# An antibody Fv on a Pseudomonadota helicase: what each change did at the interface

The binder covers a mostly helical face of the target, with a short stretch of strand at its edge. This surface is mixed: greasy and aromatic side chains sit among positively charged lysines and arginines. A binder therefore has to offer hydrophobic bulk in some places and negative charge or hydrogen-bonding groups in others. The target is a helicase from Pseudomonadota, and the sequence used may be only one domain of it.

All structures and all outcomes below were calculated, never measured, so whether any of these designs really binds is unknown.

Target sequence: MLKFKFLLWALAQMLQRKIKHSPDCAQYVGAKRLLFQIRTASGAGRHYVIENGAIQSFAGLSPNAQFTLSFTNAAKGFSILSAKDAQAAFIRGVGSKDLTISGDFREVMWFQGLTAFLQPPKIVSPYDRTAF

Starting design, heavy chain then light chain: VH: EVKLQESGPSLVKPSQTLSLTCSVTGDSIKSDGWSWIRQFPGNRLEYMGFVDYDGDTYYNPSLKSRISITRDTSKNQYYLDLNSVTTEDTAVYYCANGGLDYWGQGTTVTVSS VL: DIELTQSPATLSVTPGNSVSISCRASQSVEYGYLLAMLFWYQQKSHESPRLLIKYGSDLESGIPSRFSGSGSGTDFTLSINSVETEDLAVYFCQQGLTYNKTFGGGTKLEIK

Modelled complex:
């Protein structure tokens, strides 16, 4: 769905902008090297590369991803990723099986720490704001 | 280095279909979304639509009944078809990536009898 | 559609002076509180548009630092400090918040 695809793209942009404008975030990232991906069960997704103090995203999946966040569908993925309290939403998503996490657990925890720099974001779909 | 180049006819008769090709070099078209934009005489820019990395299409509502954007990942090309053109479709046509970071040089299309 | 209104339509300036161009959106172009989906382009005669400013204020790589962007929500400004003769161009704002992206009407910068 376009909302979910846009959010996956926007995630990299928001994190990159945060790294650029927050010294604490830049220090947290440091010399980190990480490849991860976010997808739906049907296969739609993006992979992300953190390297050289920056984050980039790329269309599609990578066989080299160190962890994968997999959502049952795009609507569930959008709901969890755009939640005001991201950590609580991830926990509930795992418990309800709307989110499956696979791969290196230590890297997932590091990533949760990175996303904390976006808190408290009010991440909304552009289409929700344009539906007035 | 990503480069985009438009190609196609420079003159199209009214009621015909305008068909343009954008050739992309320096990256795979599967790695991004790809847009068509046109610029009318007098400088006004109009976003026409795009095809995303999964092949899904999104069109300007004003063109929805007449526009088709397709791609051929094996040729690393994407295409614009605009049906039933009139003289009001005379413009410079640009291809660009989804984020509009990279633009082609543009190709002038005149619709005239 | 989100309508973008640029002002002025034409600006005439002596080299070395500074100018500002306004872009006003009919509704907010903010994605969350972190991304103003507002972009500025320069188009010189017989060229395609060139990206100058991303997200309202972020200078694109390779663009001279005399260009800057500011603003939020619905009101944005492109500033050119110490205009040079090579800055003769038309300048456009563009919103990328909606899939049907829209452009401002353009501002023609003329050099006296």
């Amino acid at each position: 769905m376009l909302k979910f695809k846009f959010l996956l793209w926007a995630l990299a942009q928001m994190l990159q902008r945060k790294i650029k404008h927050s010294p604490d975030c830049a220090q947290y990232v440091g010399a980190k090297r990480l490849l991860f991906q976010i997808r739906t069960a049907s296969g739609a997704g993006r992979h992300y590369v953190i390297e050289n103090g920056a984050i980039q995203s790329f269309a599609g999946l990578s066989p080299n991803a160190q962890f994968t966040l997999s959502f049952t569908n795009a609507a569930k993925g959008f709901s969890i990723l755009s939640a005001k309290d991201a950590q609580a939403a991830f926990i509930r998503g795992v418990g309800s099986k709307d989110l499956t996490i696979s791969g290196d657990f230590r890297e997932v925890m590091w990533f949760q720490g990175l996303t904390a720099f976006l808190q408290p974001p009010k991440i909304v779909s552009p289409y929700d704001r344009t539906a007035f | 280095e990503v480069k985009l180049q438009e190609s196609g006819p420079s003159l199209v008769k009214p009621s015909q279909t305008l068909s343009l090709t954008c050739s992309v070099t320096g990256d795979s078209i599967k790695s991004d979304g790809w847009s068509w934009i046109r610029q009318f005489p007098g400088n006004r820019l109009e976003y026409m639509g795009f095809v995303d990395y999964d092949g899904d299409t999104y069109y300007n509502p004003s063109l929805k009944s007449r526009i088709s954007i397709t791609r051929d990942t094996s040729k690393n090309q994407y295409y614009l078809d605009l049906n039933s053109v009139t003289t009001e479709d005379t413009a410079v046509y640009y291809c660009a990536n989804g984020g509009l970071d990279y633009w082609g040089q543009g190709t002038t299309v005149t619709v005239s009898s | 559609d989100i309508e973008l209104t640029q002002s002025p339509a034409t600006l005439s300036v002596t080299p070395g002076n500074s100018v500002s161009i306004s872009c006003r959106a009919s509704q907010s172009v903010e994605y969350g509180y972190l991304l103003a989906m507002l972009f500025w382009y320069q188009q010189k005669s017989h060229e395609s548009p060139r990206l100058l400013i991303k997200y309202g204020s972020d200078l694109e790589s390779g663009i001279p630092s005399r260009f800057s962007g500011s603003g939020s929500g619905t009101d944005f400004t492109l500033s050119i400090n110490s205009v040079e003769t090579e800055d003769l161009a038309v300048y456009f704002c563009q919103q990328g918040l909606t899939y049907n992206k829209t452009f401002g009407g353009g501002t023609k910068l003329e050099i006296k």

Residues are numbered sequentially along each chain, not by an antibody scheme. Binder residues are marked heavy or light; the others belong to the target.

In the starting model, the heavy chain worked mainly through CDR-H2. Heavy D52, D54 and D56 all formed salt bridges with target K5, heavy Y53 lay against K5 and A59, and heavy Y58 covered L2. The light chain supplied most of the greasy contact. Light Y31, L34, L35 and M37 in CDR-L1 met F6, W9, A10, Q13 and M14, while light Y33 reached L118 and P120. Light Y55 packed on W9 and hydrogen-bonded to Q13, light D58 formed a salt bridge with R17, and light Y99 touched L2.

Each mutant was built on the current lead, meaning the best design up to that point, and was compared with it.

## 1. Light Y31A

This change cut a CDR-L1 tyrosine back to alanine. Predicted binding was sharply reduced, and the starting design remained the current lead. Light Y31 had packed on target F6, A10 and M14, a greasy patch on the helical face. With alanine there, the model no longer settled on a reliable placement of the binder. The likely reason is size: a single methyl group cannot fill the space of an aromatic ring.

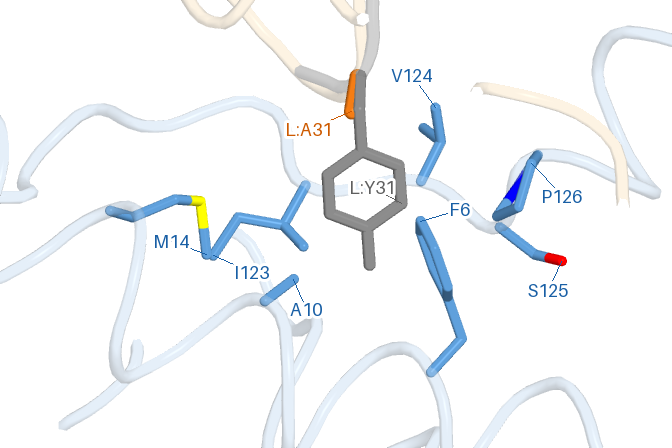
Light Y31A laid onto the earlier design's pose, with the old side chain in gray, the new one in orange and target residues including F6, A10 and M14 in blue. Throughout, dashed lines are the polar contacts of just the one model drawn; the text goes by what most predictions agree on, which may be fewer bonds.

## 2. Heavy S31W + D54S

One change put a large tryptophan in CDR-H1, and the other replaced a CDR-H2 aspartate with serine. By the model, the mutant was far less likely to bind, so neither change was kept. Heavy S31 had only grazed A59, whereas heavy D54 had packed on K5 and formed a salt bridge with it. No dependable pose remained for the pair. Losing a negative charge beside a lysine probably hurt, but the bulky tryptophan may have done so too, and this mutant cannot separate them.

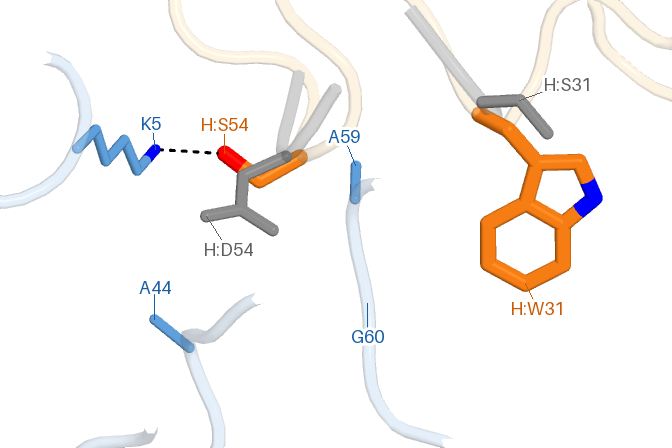
Heavy S31W and D54S near target residues K5, A44, A59 and G60.

## 3. Light G32F + Y33D

These neighbouring CDR-L1 changes added a phenylalanine where there had been no side chain and swapped a tyrosine for aspartate. The mutant came out ahead in the prediction, and both changes were carried forward into the current lead. Light F32 now packed on S82, where glycine had made no lasting contact. Light Y33 had hydrogen-bonded to the backbone of L118 and packed on P120; light D33 did neither. The backbone hydrogen bond from light L34 to R17 also disappeared. The new aromatic surface may have outweighed these losses, but the pair alone does not show which change helped.

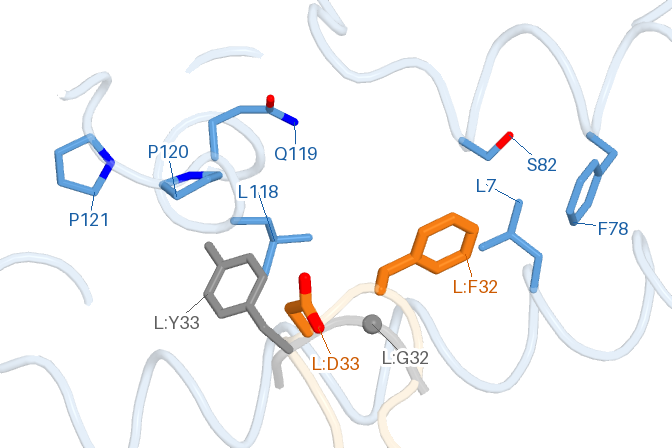
Light G32F and Y33D, with target residues L7, S82, L118 and P120 among those drawn.

## 4. Light L35V + Y55V

Here two light-chain residues, one in CDR-L1 and one in CDR-L2, both became valine. The modelled interface deteriorated badly, and the current lead stood. Light L35 had packed on M14, while light Y55 had covered W9, Q13 and R17 and hydrogen-bonded to Q13. The mutant gave no trustworthy pose. Both changes removed bulk, and the second also removed a ring and a polar group, which plausibly mattered, though the shares of blame are unknown.

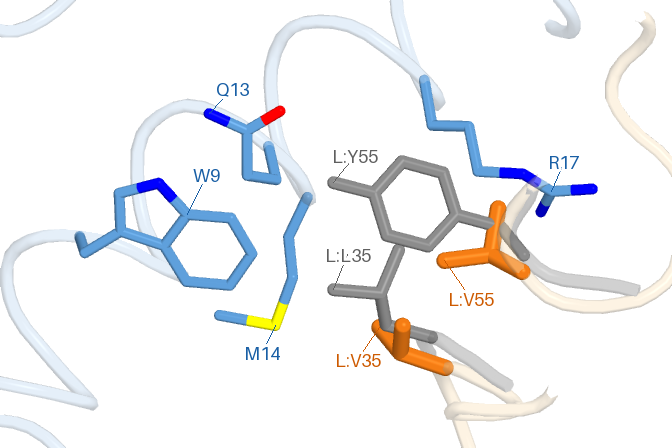
Light L35V and Y55V laid onto the earlier design's pose, beside target residues W9, Q13, M14 and R17.

## 5. Light Y55L

This mutant changed the CDR-L2 tyrosine alone, to leucine. It was expected to hurt binding severely, and the change was dropped. Light L55 kept only a glancing touch on Q13 and R17; the packing on W9 and the hydrogen bond to Q13 were gone. Leucine is greasy and fairly large, so hydrophobicity alone was apparently not enough. The site seems to want tyrosine's combination of ring and hydroxyl.

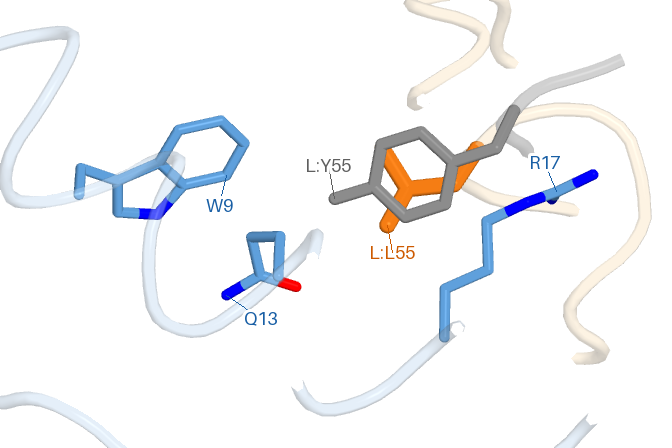
Light Y55L beside target residues W9, Q13 and R17.

## 6. Light F32G

This change returned CDR-L1 position 32 to glycine while leaving light D33 in place. The mutant fell behind in the prediction, so light F32 stayed. Its packing on S82 vanished, and glycine put nothing in its place. With light D33 held constant, this comparison isolates the phenylalanine as a favorable part of the earlier pair, presumably through its added hydrophobic surface. It does not show what light Y33D did by itself.

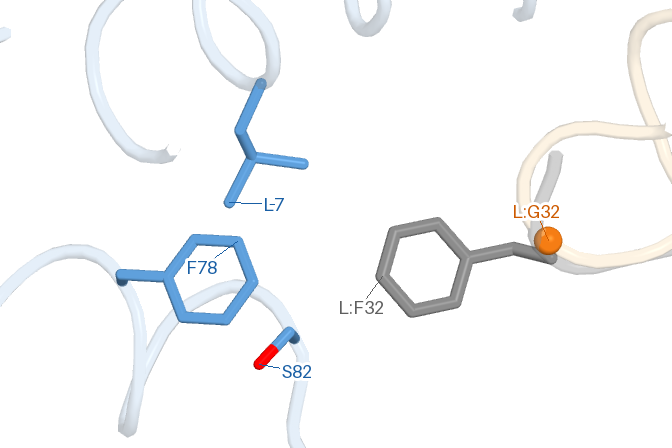
Light F32G near target residues L7, F78 and S82.

## 7. Light Y99F

In CDR-L3, this change removed only a tyrosine's hydroxyl. Predicted binding was improved, and light F99 joined the current lead. Light Y99 had packed on L2 alone; light F99 reached L2, K3 and F6. Heavy F50 also gained contact with L2, while heavy Y58 let go of L2 and heavy D54 no longer packed on K5. A plausible reason is that a purely greasy ring suits the neighbourhood of L2 and F6 better than one carrying a polar group.

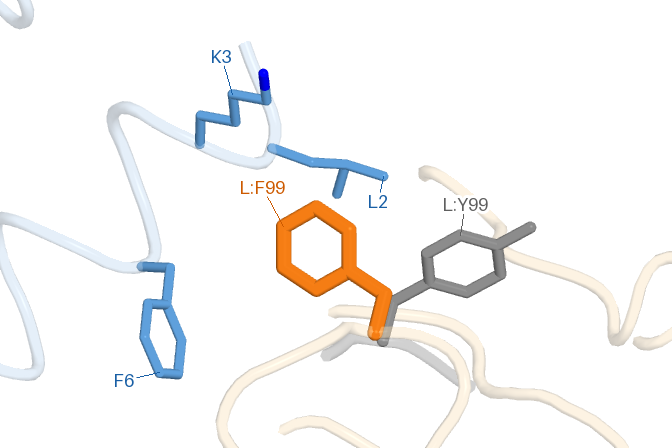
Light Y99F against target residues L2, K3 and F6.

## 8. Light L35F + M37F

Two greasy CDR-L1 side chains were both exchanged for phenylalanine. By the model this mutant was much less likely to bind, and the current lead was unchanged. Yet light F35 touched more of the target than leucine had, adding Q13 and R17 to M14, and light F37 still packed on F6 and W9. The only recorded loss was light L34's packing on M14. These contacts do not explain so large a drop. Crowding by the bulkier rings is possible, but the mutant does not say at which position.

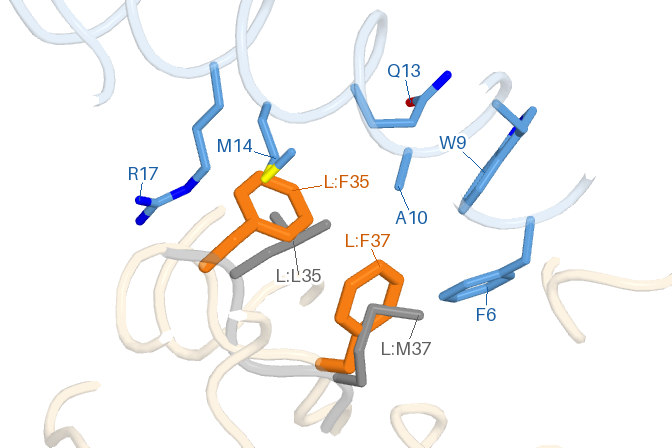
Light L35F and M37F among target residues F6, W9, Q13, M14 and R17.

## 9. Heavy Y53F

This change took the hydroxyl off a CDR-H2 tyrosine. The mutant came out behind in the prediction and was set aside. Heavy F53 still packed on A59 but lost K5. Elsewhere, heavy Y58 regained L2, heavy F50 released it, and light F99 lost K3 and F6. The polar hydroxyl may have suited the charged lysine better than a bare ring did, although the shifts elsewhere could also have contributed.

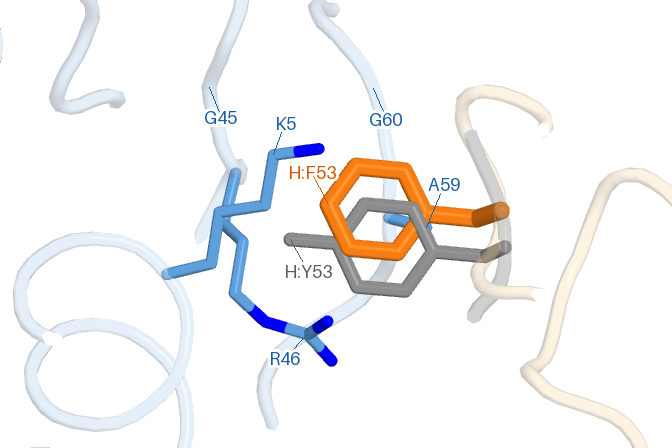
Heavy Y53F near target residues K5, R46 and A59.

## 10. Heavy Y53A + Light Y55E

This mutant replaced a CDR-H2 tyrosine with alanine and the CDR-L2 tyrosine with glutamate. Predicted binding was greatly reduced, and neither change was adopted. Heavy Y53 had packed on K5 and A59; light Y55 had packed on Q13 and R17 and hydrogen-bonded to Q13. The model could not place the mutant with any confidence. Both changes removed an aromatic ring, a likely cause of harm, but how the damage divides between the chains remains open.

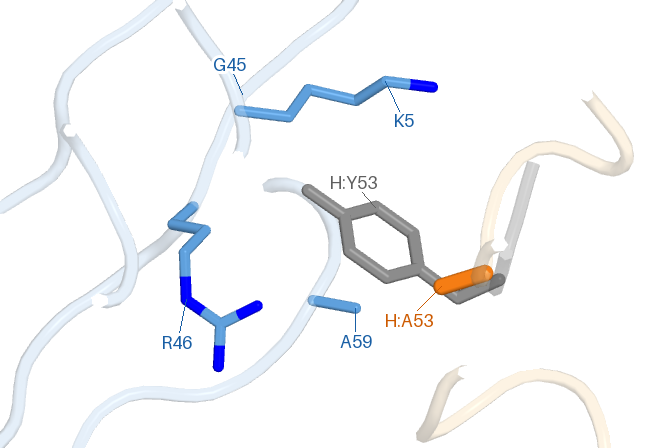
Heavy Y53A, from the mutant that also carried light Y55E, laid onto the earlier design's pose near target residues K5, R46 and A59.

## 11. Light L35V

This change tested valine at CDR-L1 position 35 without a partner. It was expected to hurt, and leucine was retained. Light V35 still packed on M14 and even picked up R17, but light M37 lost its packing on W9. Valine's smaller side chain may have left the greasy cluster less well filled. The loss was milder than when the same change was paired with light Y55V.

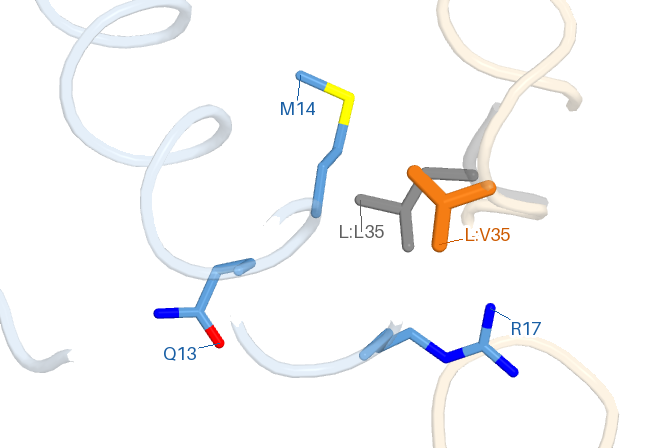
Light L35V beside target residues Q13, M14 and R17.

## 12. Heavy G99T

In CDR-H3, this change gave a bare glycine a small side chain. The modelled interface improved, and heavy T99 was carried forward into the current lead. Glycine had made no steady contact with the target, whereas threonine packed on W9. The simplest inference is that a modest side chain added useful contact with the large tryptophan.

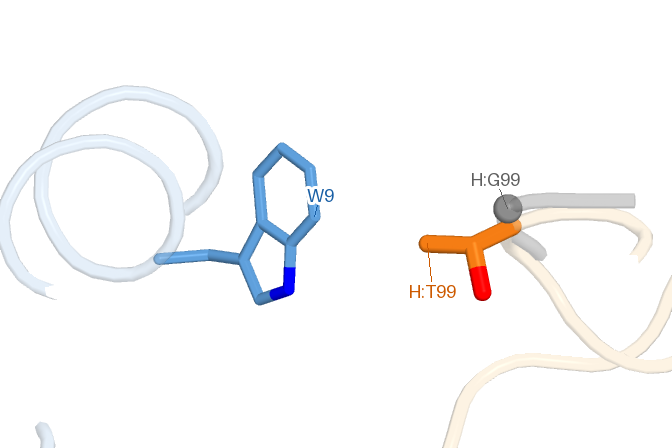
Heavy G99T beside target residue W9.

## 13. Light Y31F

This change kept the ring at CDR-L1 position 31 but removed its hydroxyl. The prediction went against the mutant, and light Y31 stayed. Phenylalanine packed on the same target residues as tyrosine, F6, L7, A10 and M14, and light L35 even gained Q13. The contacts therefore give no reason for the loss. The missing hydroxyl is the only chemical difference, but its role is not visible here.

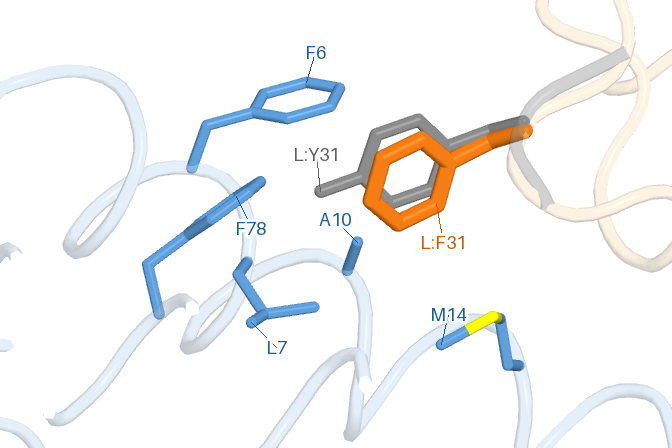
Light Y31F against target residues F6, L7, A10 and M14.

## 14. Heavy Y58D

A CDR-H2 tyrosine became aspartate in this mutant. Predicted binding was essentially unchanged, and with no gain to justify it, the change was not carried forward. Both the old and the new side chain merely skimmed L2. So little contact was at stake that even a swap from aromatic to charged probably had little to act on.

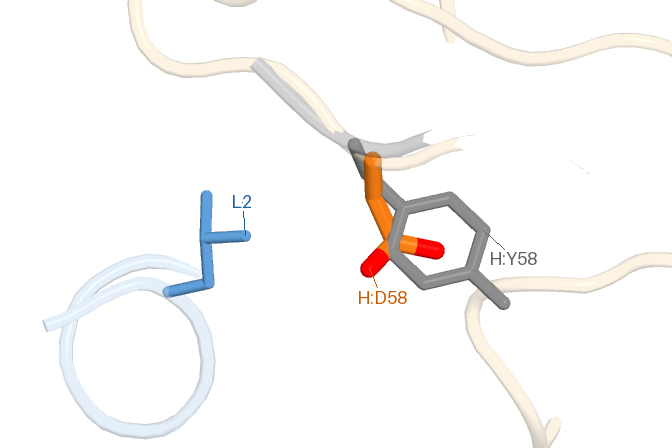
Heavy Y58D near target residue L2.

## 15. Heavy F50L

This change replaced a CDR-H2 phenylalanine with leucine. The mutant was less likely to bind, by the model, and phenylalanine was kept. Heavy L50 lost its hold on L2, which heavy Y58 took up instead. Light Y55 lost W9, and light F99 lost K3 and F6. Leucine is greasy too, so the phenylalanine's larger aromatic surface probably mattered.

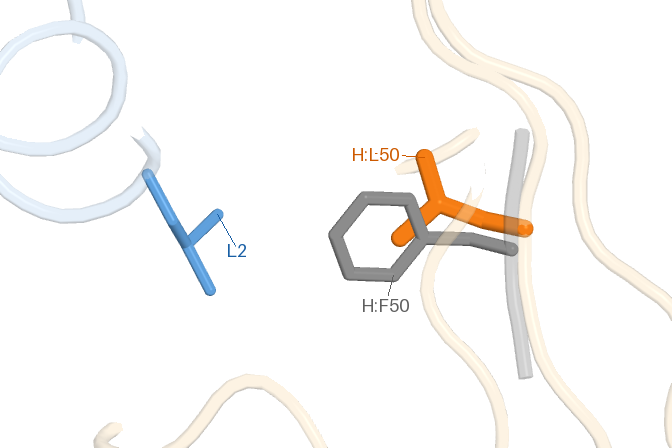
Heavy F50L beside target residue L2.

The overall best design was therefore the start plus light G32F + Y33D, light Y99F and heavy G99T. Its predicted binding was far better than that of the starting design, and its modelled pose was confident.

Final design, heavy chain then light chain: VH: EVKLQESGPSLVKPSQTLSLTCSVTGDSIKSDGWSWIRQFPGNRLEYMGFVDYDGDTYYNPSLKSRISITRDTSKNQYYLDLNSVTTEDTAVYYCANGTLDYWGQGTTVTVSS VL: DIELTQSPATLSVTPGNSVSISCRASQSVEYFDLLAMLFWYQQKSHESPRLLIKYGSDLESGIPSRFSGSGSGTDFTLSINSVETEDLAVYFCQQGLTFNKTFGGGTKLEIK

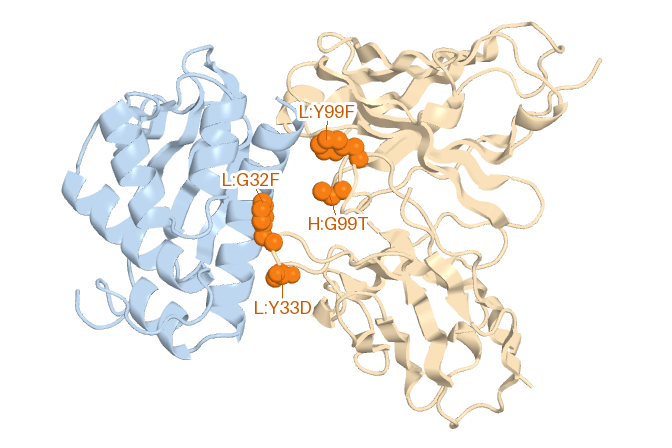
The whole final complex, with the target in pale blue, the binder in pale orange and the side chains that differ from the start as orange spheres.

## What this target wants from a binder

The predictions favored aromatic side chains over much of the helical face, with the hydroxyl kept at some sites and absent at others. Light Y31 and Y55 were the most sensitive positions tested alone. Tyrosine did best at both: light Y31 against F6, L7, A10 and M14, and light Y55 against W9, Q13 and R17. Heavy Y53, over K5 and A59, also did better with its hydroxyl than without. Phenylalanine was favored at light 99, over L2, K3 and F6, at light 32, near L7 and S82, and at heavy 50, on L2.

Light 35 favored leucine. Valine alone was worse, and phenylalanine was far worse when introduced together with light M37F, so the evidence against phenylalanine there is shared. At heavy 99, threonine's contact with W9 was preferred to glycine.

Around K5, the model retained salt bridges from heavy D52, D54 and D56. Keeping that negative charge is sensible, but only heavy D54 was changed, and only alongside heavy S31W. The salt bridge from light D58 to R17 was never tested, nor was light Y33D on its own. Heavy 58 tolerated aspartate and looks like a freer position.

What the predictions advise against is trimming the aromatic residues that face the helices, or assuming that any greasy side chain will substitute for them. More contact was not a reliable guide either: some mutants kept or widened their local contacts and still fell behind.